Target, a Rieske domain-containing protein from Bergeyella cardium (possibly a single domain of it): MSCFPKQYINFNLDLNFPSYNSLQHAGNWLYIDIDGSGTKGVIIYNKGTEFKIYDRNAPHLCPDENTTLEVIRDSSGFNKIHCKKDNSEWLLETGEPLKNTQVPPKTYRYTFENNILTVYN

Starting binder, a nanobody of 116 residues, numbered sequentially rather than by an antibody scheme: QVQLQESGGGLVQAGGSLRLSCVASGRSVSGNFMVWFRQAPGKERKFVAAIQGGNTVYAESVKGRFTISRDNAKNTVHLQMNSLKPEDTAVYYCHSLDLSRAAEYWGKGTQVTVSS

Computed backbone of the complex, before any changes:
Amino acid sequence: MSCFPKQYINFNLDLNFPSYNSLQHAGNWLYIDIDGSGTKGVIIYNKGTEFKIYDRNAPHLCPDENTTLEVIRDSSGFNKIHCKKDNSEWLLETGEPLKNTQVPPKTYRYTFENNILTVYN
Amino acid sequence: QVQLQESGGGLVQAGGSLRLSCVASGRSVSGNFMVWFRQAPGKERKFVAAIQGGNTVYAESVKGRFTISRDNAKNTVHLQMNSLKPEDTAVYYCHSLDLSRAAEYWGKGTQVTVSS
Repeated sequence: MSCFPKQYINFNLDLNFPSYNSLQHAGNWLYIDIDGSGTKGVIIYNKGTEFKIYDRNAPHLCPDENTTLEVIRDSSGFNKIHCKKDNSEWLLETGEPLKNTQVPPKTYRYTFENNILTVYN
Repeated sequence: QVQLQESGGGLVQAGGSLRLSCVASGRSVSGNFMVWFRQAPGKERKFVAAIQGGNTVYAESVKGRFTISRDNAKNTVHLQMNSLKPEDTAVYYCHSLDLSRAAEYWGKGTQVTVSS
């Protein structure tokens, strides 16, 4: 969408710290909302083979208080990314659209060395 | 370590059916996150369906027409595709994600062509 907010993404996480250490293990995710993580923060997911870093702004909607992306686990048994505004859904594992959208969440690049995750755009 | 081989693609008329198979070798994939993707010419790869354990999830565009299933004894995942449309034309890829080993695998793909 043309109204997607301009994001500045530049931050580091030391995964040795208690607040972040769960991200060392495949299958785990966290919300990160700190300086340099954008207007609504990010979802960081350890896929095991890589990290997935998703902007929490819905990619297909103009931002408002109901467009912040959330992780849910519903009766399907899968972890999904969900938007309250229109009940759009994506698969957490891949970012692929599942429902009410054809646009995947915005993702960001990273490096991971010495247990420090650096995220940037 | 794990190799995935898709089969069952081909040419079919609109309204027809095809059954794709993805046979894994090297190690059991029964605990893995198994996914079908498809890629039409000149377009990005798109999610079709996934299965993990007894749970399934589908892209909206195929829900009700496609069924993913697995046969753990044969280390195989299937995609039953019914009521096929020309827009289903794509190369279909099998993907396996093993979270416990932090490993993922891709097949080489099988072509599905749906004529009007």

The modelled site had two neighboring parts. One combined the hydrophobic target residues F78, L91 and L98 with the acidic E93 and E96, and it was covered mainly by the nanobody's F33 in CDR1, A50, Q52, N55 and V57 in CDR2, and F37 and F47 in the framework. Framework E60 added a backbone-to-backbone hydrogen bond with target L98. The other part, around the target loop of K47, G48 and T49, met CDR3.

All structures and effects described here were computed, and none was confirmed by experiment. Each mutant was built on, and compared with, the current lead, meaning the best design up to that point.

## Mutant 1: F33->M/Q52->R

In the starting binder, F33 of CDR1 lay against target F78, L91 and E93, and Q52 of CDR2 rested on F78. The double mutation was predicted to be advantageous, and this mutant became the current lead. M33 kept the partners of the ring it replaced, while R52 stayed on F78 and formed a salt bridge with E93. Arginine suits such a spot, since its long stem can lie along a ring while its tip reaches an acid, but the contributions of the two mutations were not separated.

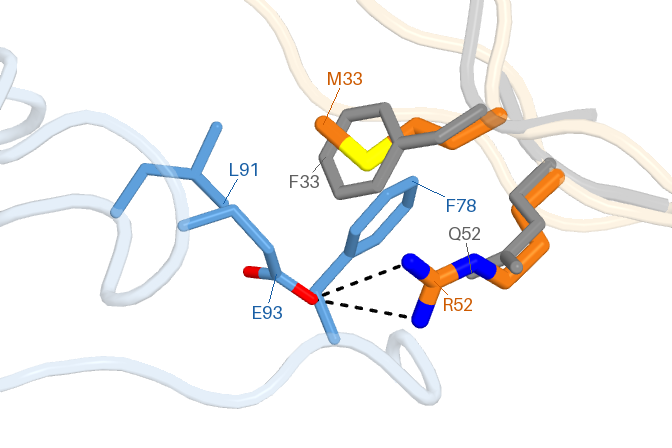
F33->M/Q52->R beside target F78, L91 and E93, with old side chains gray, new ones orange and target residues blue. These views use one predicted model apiece and draw its polar contacts as dashes; some don't hold up in repeat predictions, and the text doesn't count them.

## Mutant 2: A103->Y

A103, in CDR3, only grazed target T49. Tyrosine here was predicted to be damaging. The large ring made no more of T49 than the methyl group had, so the contacts did not explain the loss.

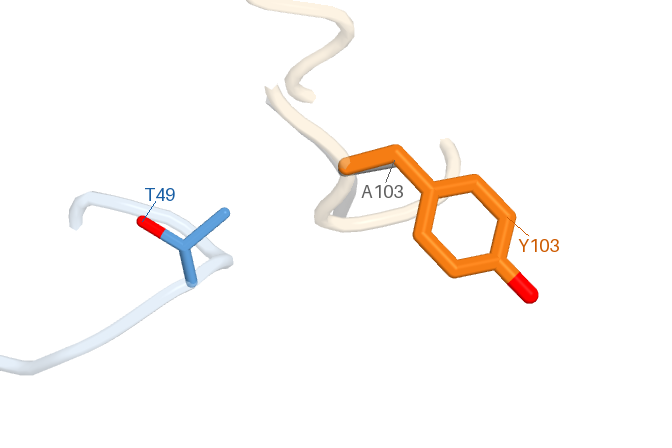
A103->Y shown with target T49.

## Mutant 3: A102->F

The adjacent CDR3 residue, A102, sat against target G48. Its replacement with phenylalanine was damaging in the prediction, even though the ring kept G48 and also reached A26. Extra contact did not guarantee a better design, and the source of the penalty was unclear.

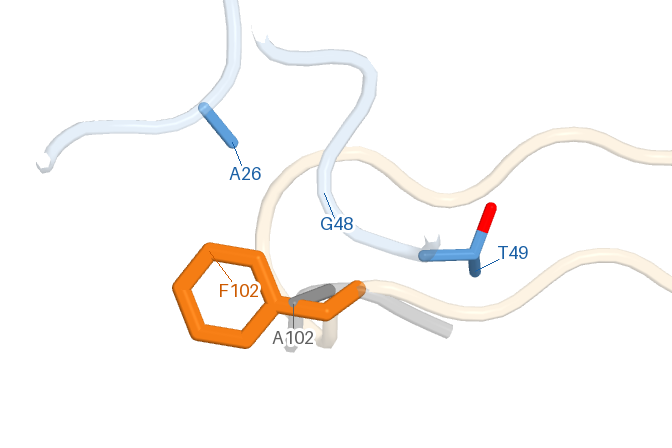
A102->F near target A26, G48 and T49.

## Mutant 4: R52->Y

Binder R52 lay on target F78 and paired with E93. Exchanging it for tyrosine was predicted to be severely damaging, and the complex could no longer be modelled with confidence. Tyrosine lacks the positive charge, and its rigid ring may also have fitted poorly where a flexible chain had lain.

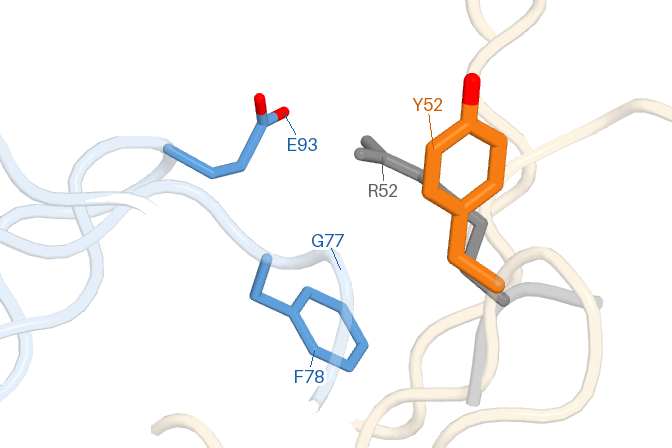
R52->Y with target G77, F78 and E93.

## Mutant 5: T56->I/L99->P

T56 in CDR2 brushed target S76 and F78, while L99 in CDR3 leaned on G27 in the current lead. Together the mutations were predicted to be damaging, and no reliable binding arrangement emerged. Proline restricts the backbone and may have distorted CDR3, although the loss of the threonine hydroxyl could also have contributed.

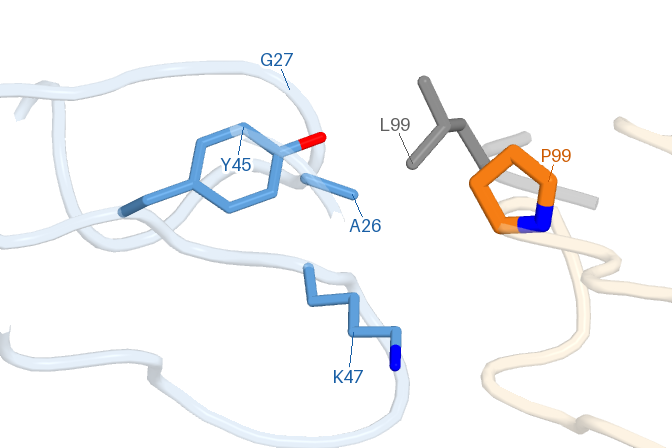
The L99->P mutation near target A26, G27, Y45 and K47.

## Mutant 6: A50->L

The methyl group of A50, in CDR2, packed against target F78. Leucine proved highly damaging in the prediction, leaving the binder's placement uncertain. A larger hydrophobic group helps only when there is space to fill, and alanine probably already occupied the room beside this ring.

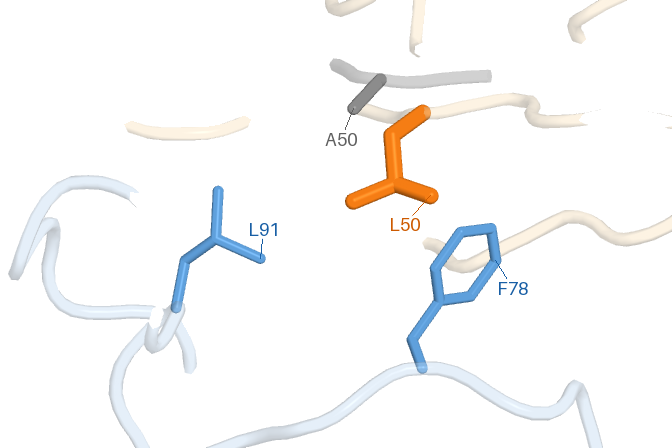
A50->L next to target F78 and L91.

## Mutant 7: A103->I

Isoleucine replaced A103, the CDR3 residue in marginal contact with target T49. The predicted effect was damaging. I103 remained at the fringe of T49, and the salt bridge from binder R52 to target E93 disappeared elsewhere. Since neither isoleucine nor tyrosine gained contact, bulk here may have disturbed the way the binder was seated.

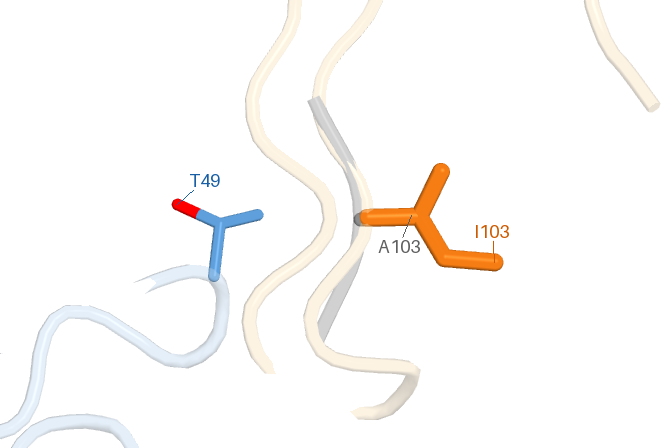
A103->I alongside target T49.

## Mutant 8: R52->Q/T56->S

Both mutations fell in CDR2, where R52 touched target F78 and bridged to E93, and T56 skimmed S76 and F78. The pair was predicted to be tolerated, with no clear change, so the current lead was kept. Q52 preserved the packing on F78 without the salt bridge, S56 grazed only F78, and binder L97 settled against E93. The charge at position 52 was thus dispensable in this setting, which suggested that tyrosine had suffered at least partly from its shape.

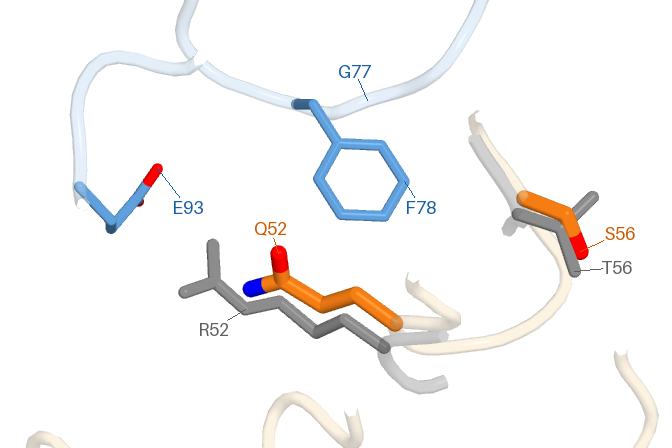
R52->Q/T56->S with target G77, F78 and E93.

## Mutant 9: A102->N

Asparagine took the place of A102, which rested on target G48. This mutation was predicted to be damaging, and the mutant could not be positioned confidently on the target. Burying an amide without hydrogen-bonding partners is costly, which offered a possible but unverified explanation.

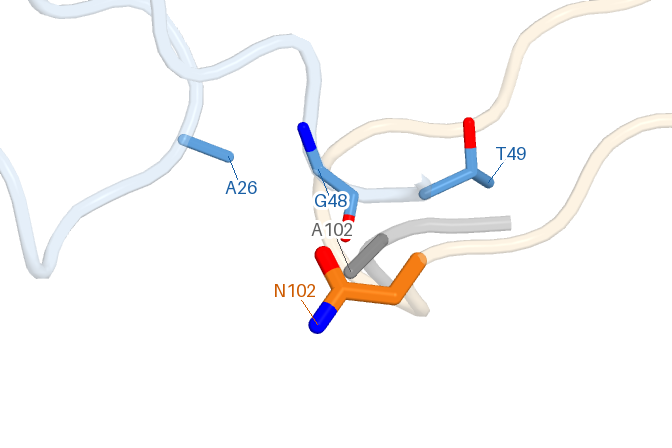
A102->N in the vicinity of target A26, G48 and T49.

## Mutant 10: V57->R

V57 of CDR2 was another residue packed against target F78. With arginine in its place, the prediction was strongly damaging and yielded no dependable model of the complex. The residue that had been accepted at position 52 was probably too long and too polar to substitute for a compact hydrophobic contact here.

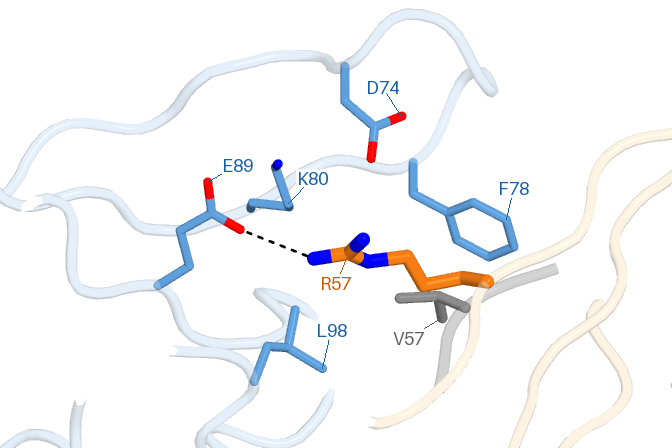
V57->R among target D74, F78, K80, E89 and L98.

## Mutant 11: R52->Q/A102->G

This mutant altered R52, the partner of target F78 and E93, together with A102, which lay on G48. The combination was predicted to be severely damaging, and its binding geometry was unresolved. Because Q52 had been tolerated alongside S56, suspicion fell on glycine, which removes the methyl contact and loosens the backbone. It was not tested alone, however, and the two losses may have compounded each other.

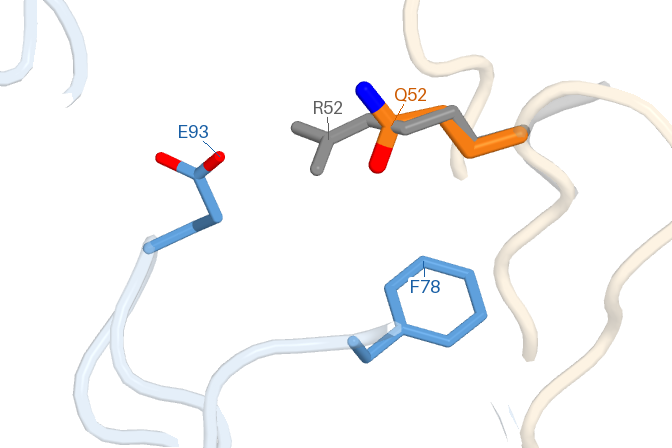
The R52->Q mutation beside target F78 and E93.

## Mutant 12: L99->Q

L99, in CDR3, packed on target G27. Glutamine was predicted to be advantageous, and the mutant took over as the current lead. Q99 formed hydrogen bonds with target Y45 and with the backbone of K47. Its amide apparently satisfied polar groups that leucine could not, exchanging a nonspecific contact for directional ones.

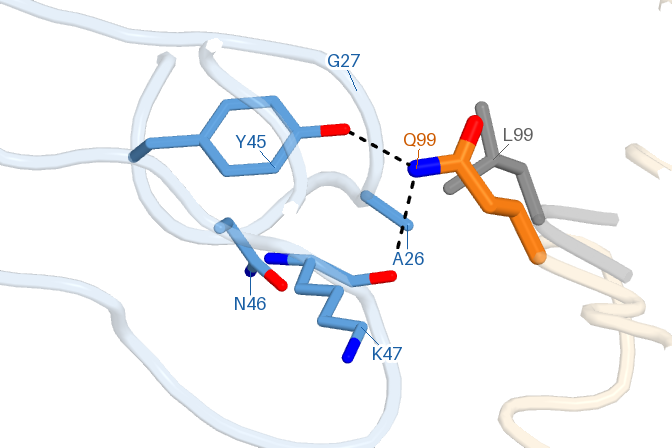
L99->Q with target A26, G27, Y45, N46 and K47.

## Mutant 13: A102->Y

In the new lead, A102 still sat on target G48. Tyrosine was tolerated, with an essentially neutral predicted effect, and was not carried forward. It touched A26 and G48, and binder Q99 also came to rest on A26. Phenylalanine had reached the same residues yet fared worse than its own lead, a difference that could reflect either the hydroxyl group or the presence of Q99.

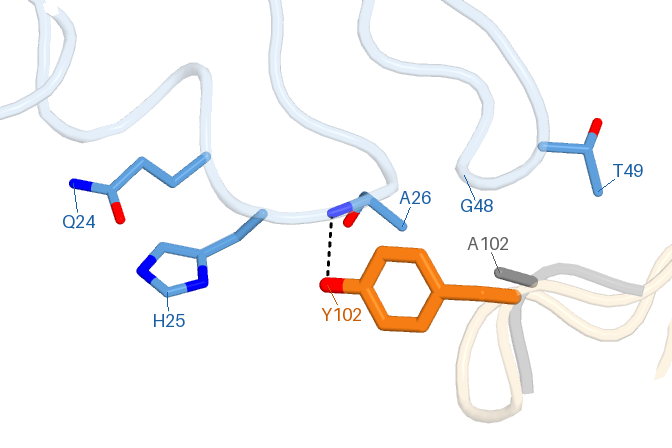
A102->Y near target Q24, H25, A26, G48 and T49.

## Mutant 14: I51->Y/A103->Y

I51 in CDR2 made only glancing contact with target F78, as did A103 in CDR3 with T49. Introducing both tyrosines was predicted to be highly damaging. Y51 remained marginal, and Y103 found no consistent partner.

Elsewhere, binder F37 gained contact with target T94, and binder R101 packed on A26 and hydrogen-bonded to Y45. However, binder N55 left F78, L97 left K47, and E60 lost its backbone bond to L98. The nanobody appeared to have shifted at the expense of established contacts. A103->Y had already been damaging alone, so Y51 could not be given all the blame.

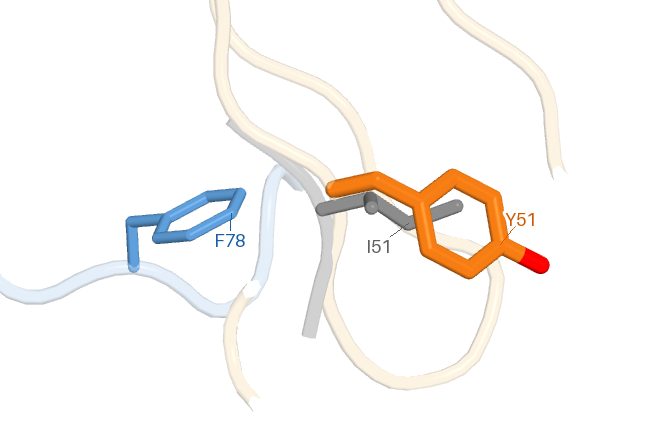
The I51->Y mutation beside target F78.

## Mutant 15: A102->G/E104->L

Within CDR3, A102 lay on target G48, while E104 formed a salt bridge with K47 and both packed against and hydrogen-bonded to T49. The prediction for this pair was severely damaging, with no trustworthy docked structure. Leucine can make neither polar interaction, which could account for the loss, but G102 had also appeared in an earlier strongly damaging pair, and either mutation might have been responsible.

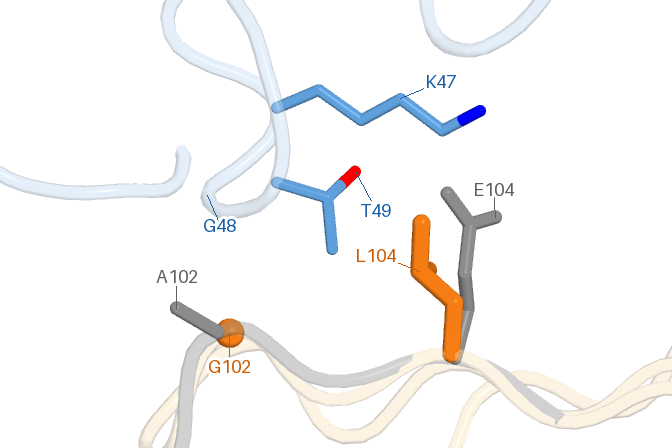
A102->G/E104->L laid onto the earlier design's pose, with target K47, G48 and T49.

## Mutant 16: A59->V

A59, at the end of CDR2, scarcely reached target L98. The change to valine was predicted to be advantageous and gave a new current lead. V59 packed properly against L98, probably because its added methyl groups closed a small gap to a hydrophobic partner, next to the backbone bond made by binder E60.

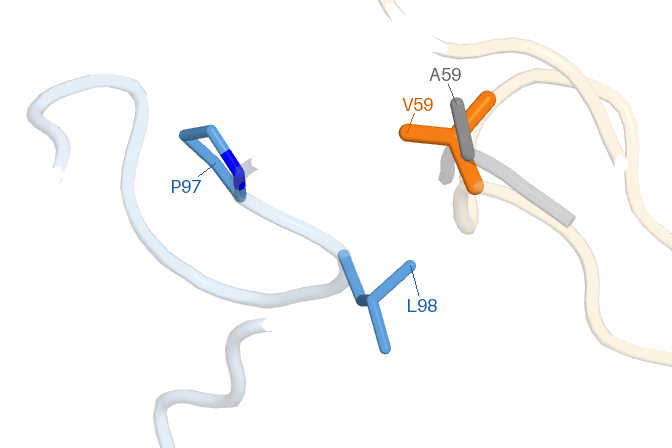
A59->V with target P97 and L98.

## Mutant 17: N55->D/A102->Y

N55 of CDR2 rested on target S76 and F78, and A102 of CDR3 on G48. The two mutations were predicted to be tolerated but brought no clear benefit, so the lead was unchanged. D55 retained both contacts and added G77, while Y102 packed on G48. Aspartate closely resembles asparagine in shape, which may explain why it fitted, and the new charge formed no salt bridge.

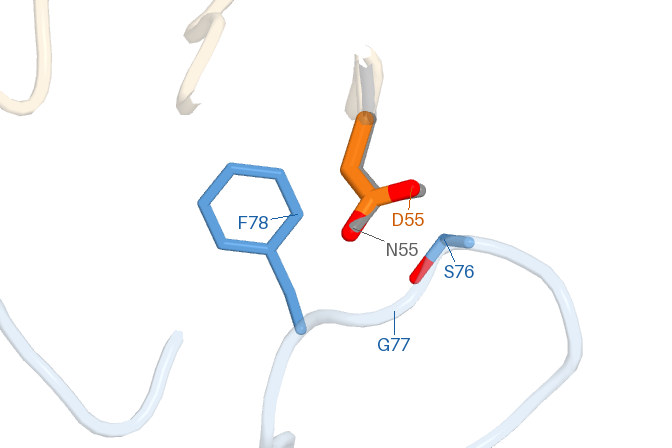
The N55->D mutation beside target S76, G77 and F78.

## What the predictions favored

The best design was mutant 16, which carried F33->M/Q52->R/A59->V/L99->Q. It was predicted to be far better than the starting nanobody, and its interface was modelled with confidence.

Its sequence: QVQLQESGGGLVQAGGSLRLSCVASGRSVSGNMMVWFRQAPGKERKFVAAIRGGNTVYVESVKGRFTISRDNAKNTVHLQMNSLKPEDTAVYYCHSLDQSRAAEYWGKGTQVTVSS

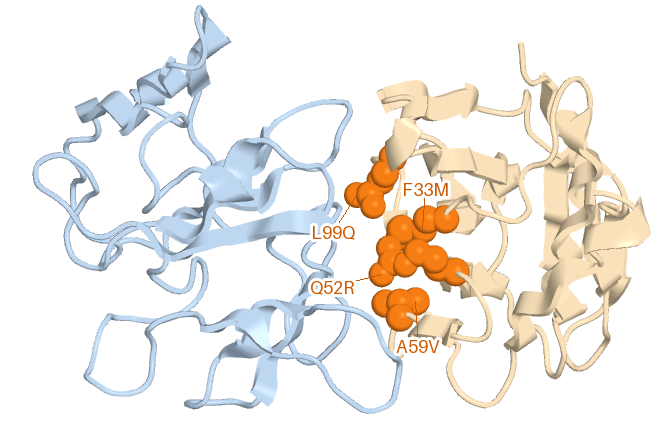
The whole final complex, with the target pale blue, the binder pale orange and side chains that differ from the start as orange spheres.

On the hydrophobic part of the site, the predictions favored closely fitted side chains. Target F78 was surrounded by binder M33, A50, R52, N55 and V57, with a small residue preferred at 50 and a compact nonpolar one at 57. Position 52 suited a flexible polar chain, either arginine paired with target E93 or, alongside S56, glutamine. Target L98 was covered by binder F47, V57 and V59 and held through its backbone by E60, while the framework rings F37 and F47 lay on target E96.

Around target Y45 to T49, the predictions favored specific polar partners, namely an amide at binder position 99 for Y45 and the K47 backbone, and retention of the acid at 104 for K47 and T49. Alanine was sufficient at 102, where tyrosine was also tolerated, and was the best residue tried at 103.

The changes to avoid were added bulk at binder positions 50 and 103, tyrosine at 52, arginine at 57, and phenylalanine or asparagine at 102. P99, G102, L104, Y51 and I56 were also suspect, although they appeared only in damaging pairs. Enlarging a side chain was most clearly favored where a small addition completed a contact with a hydrophobic target residue, as V59 did with L98.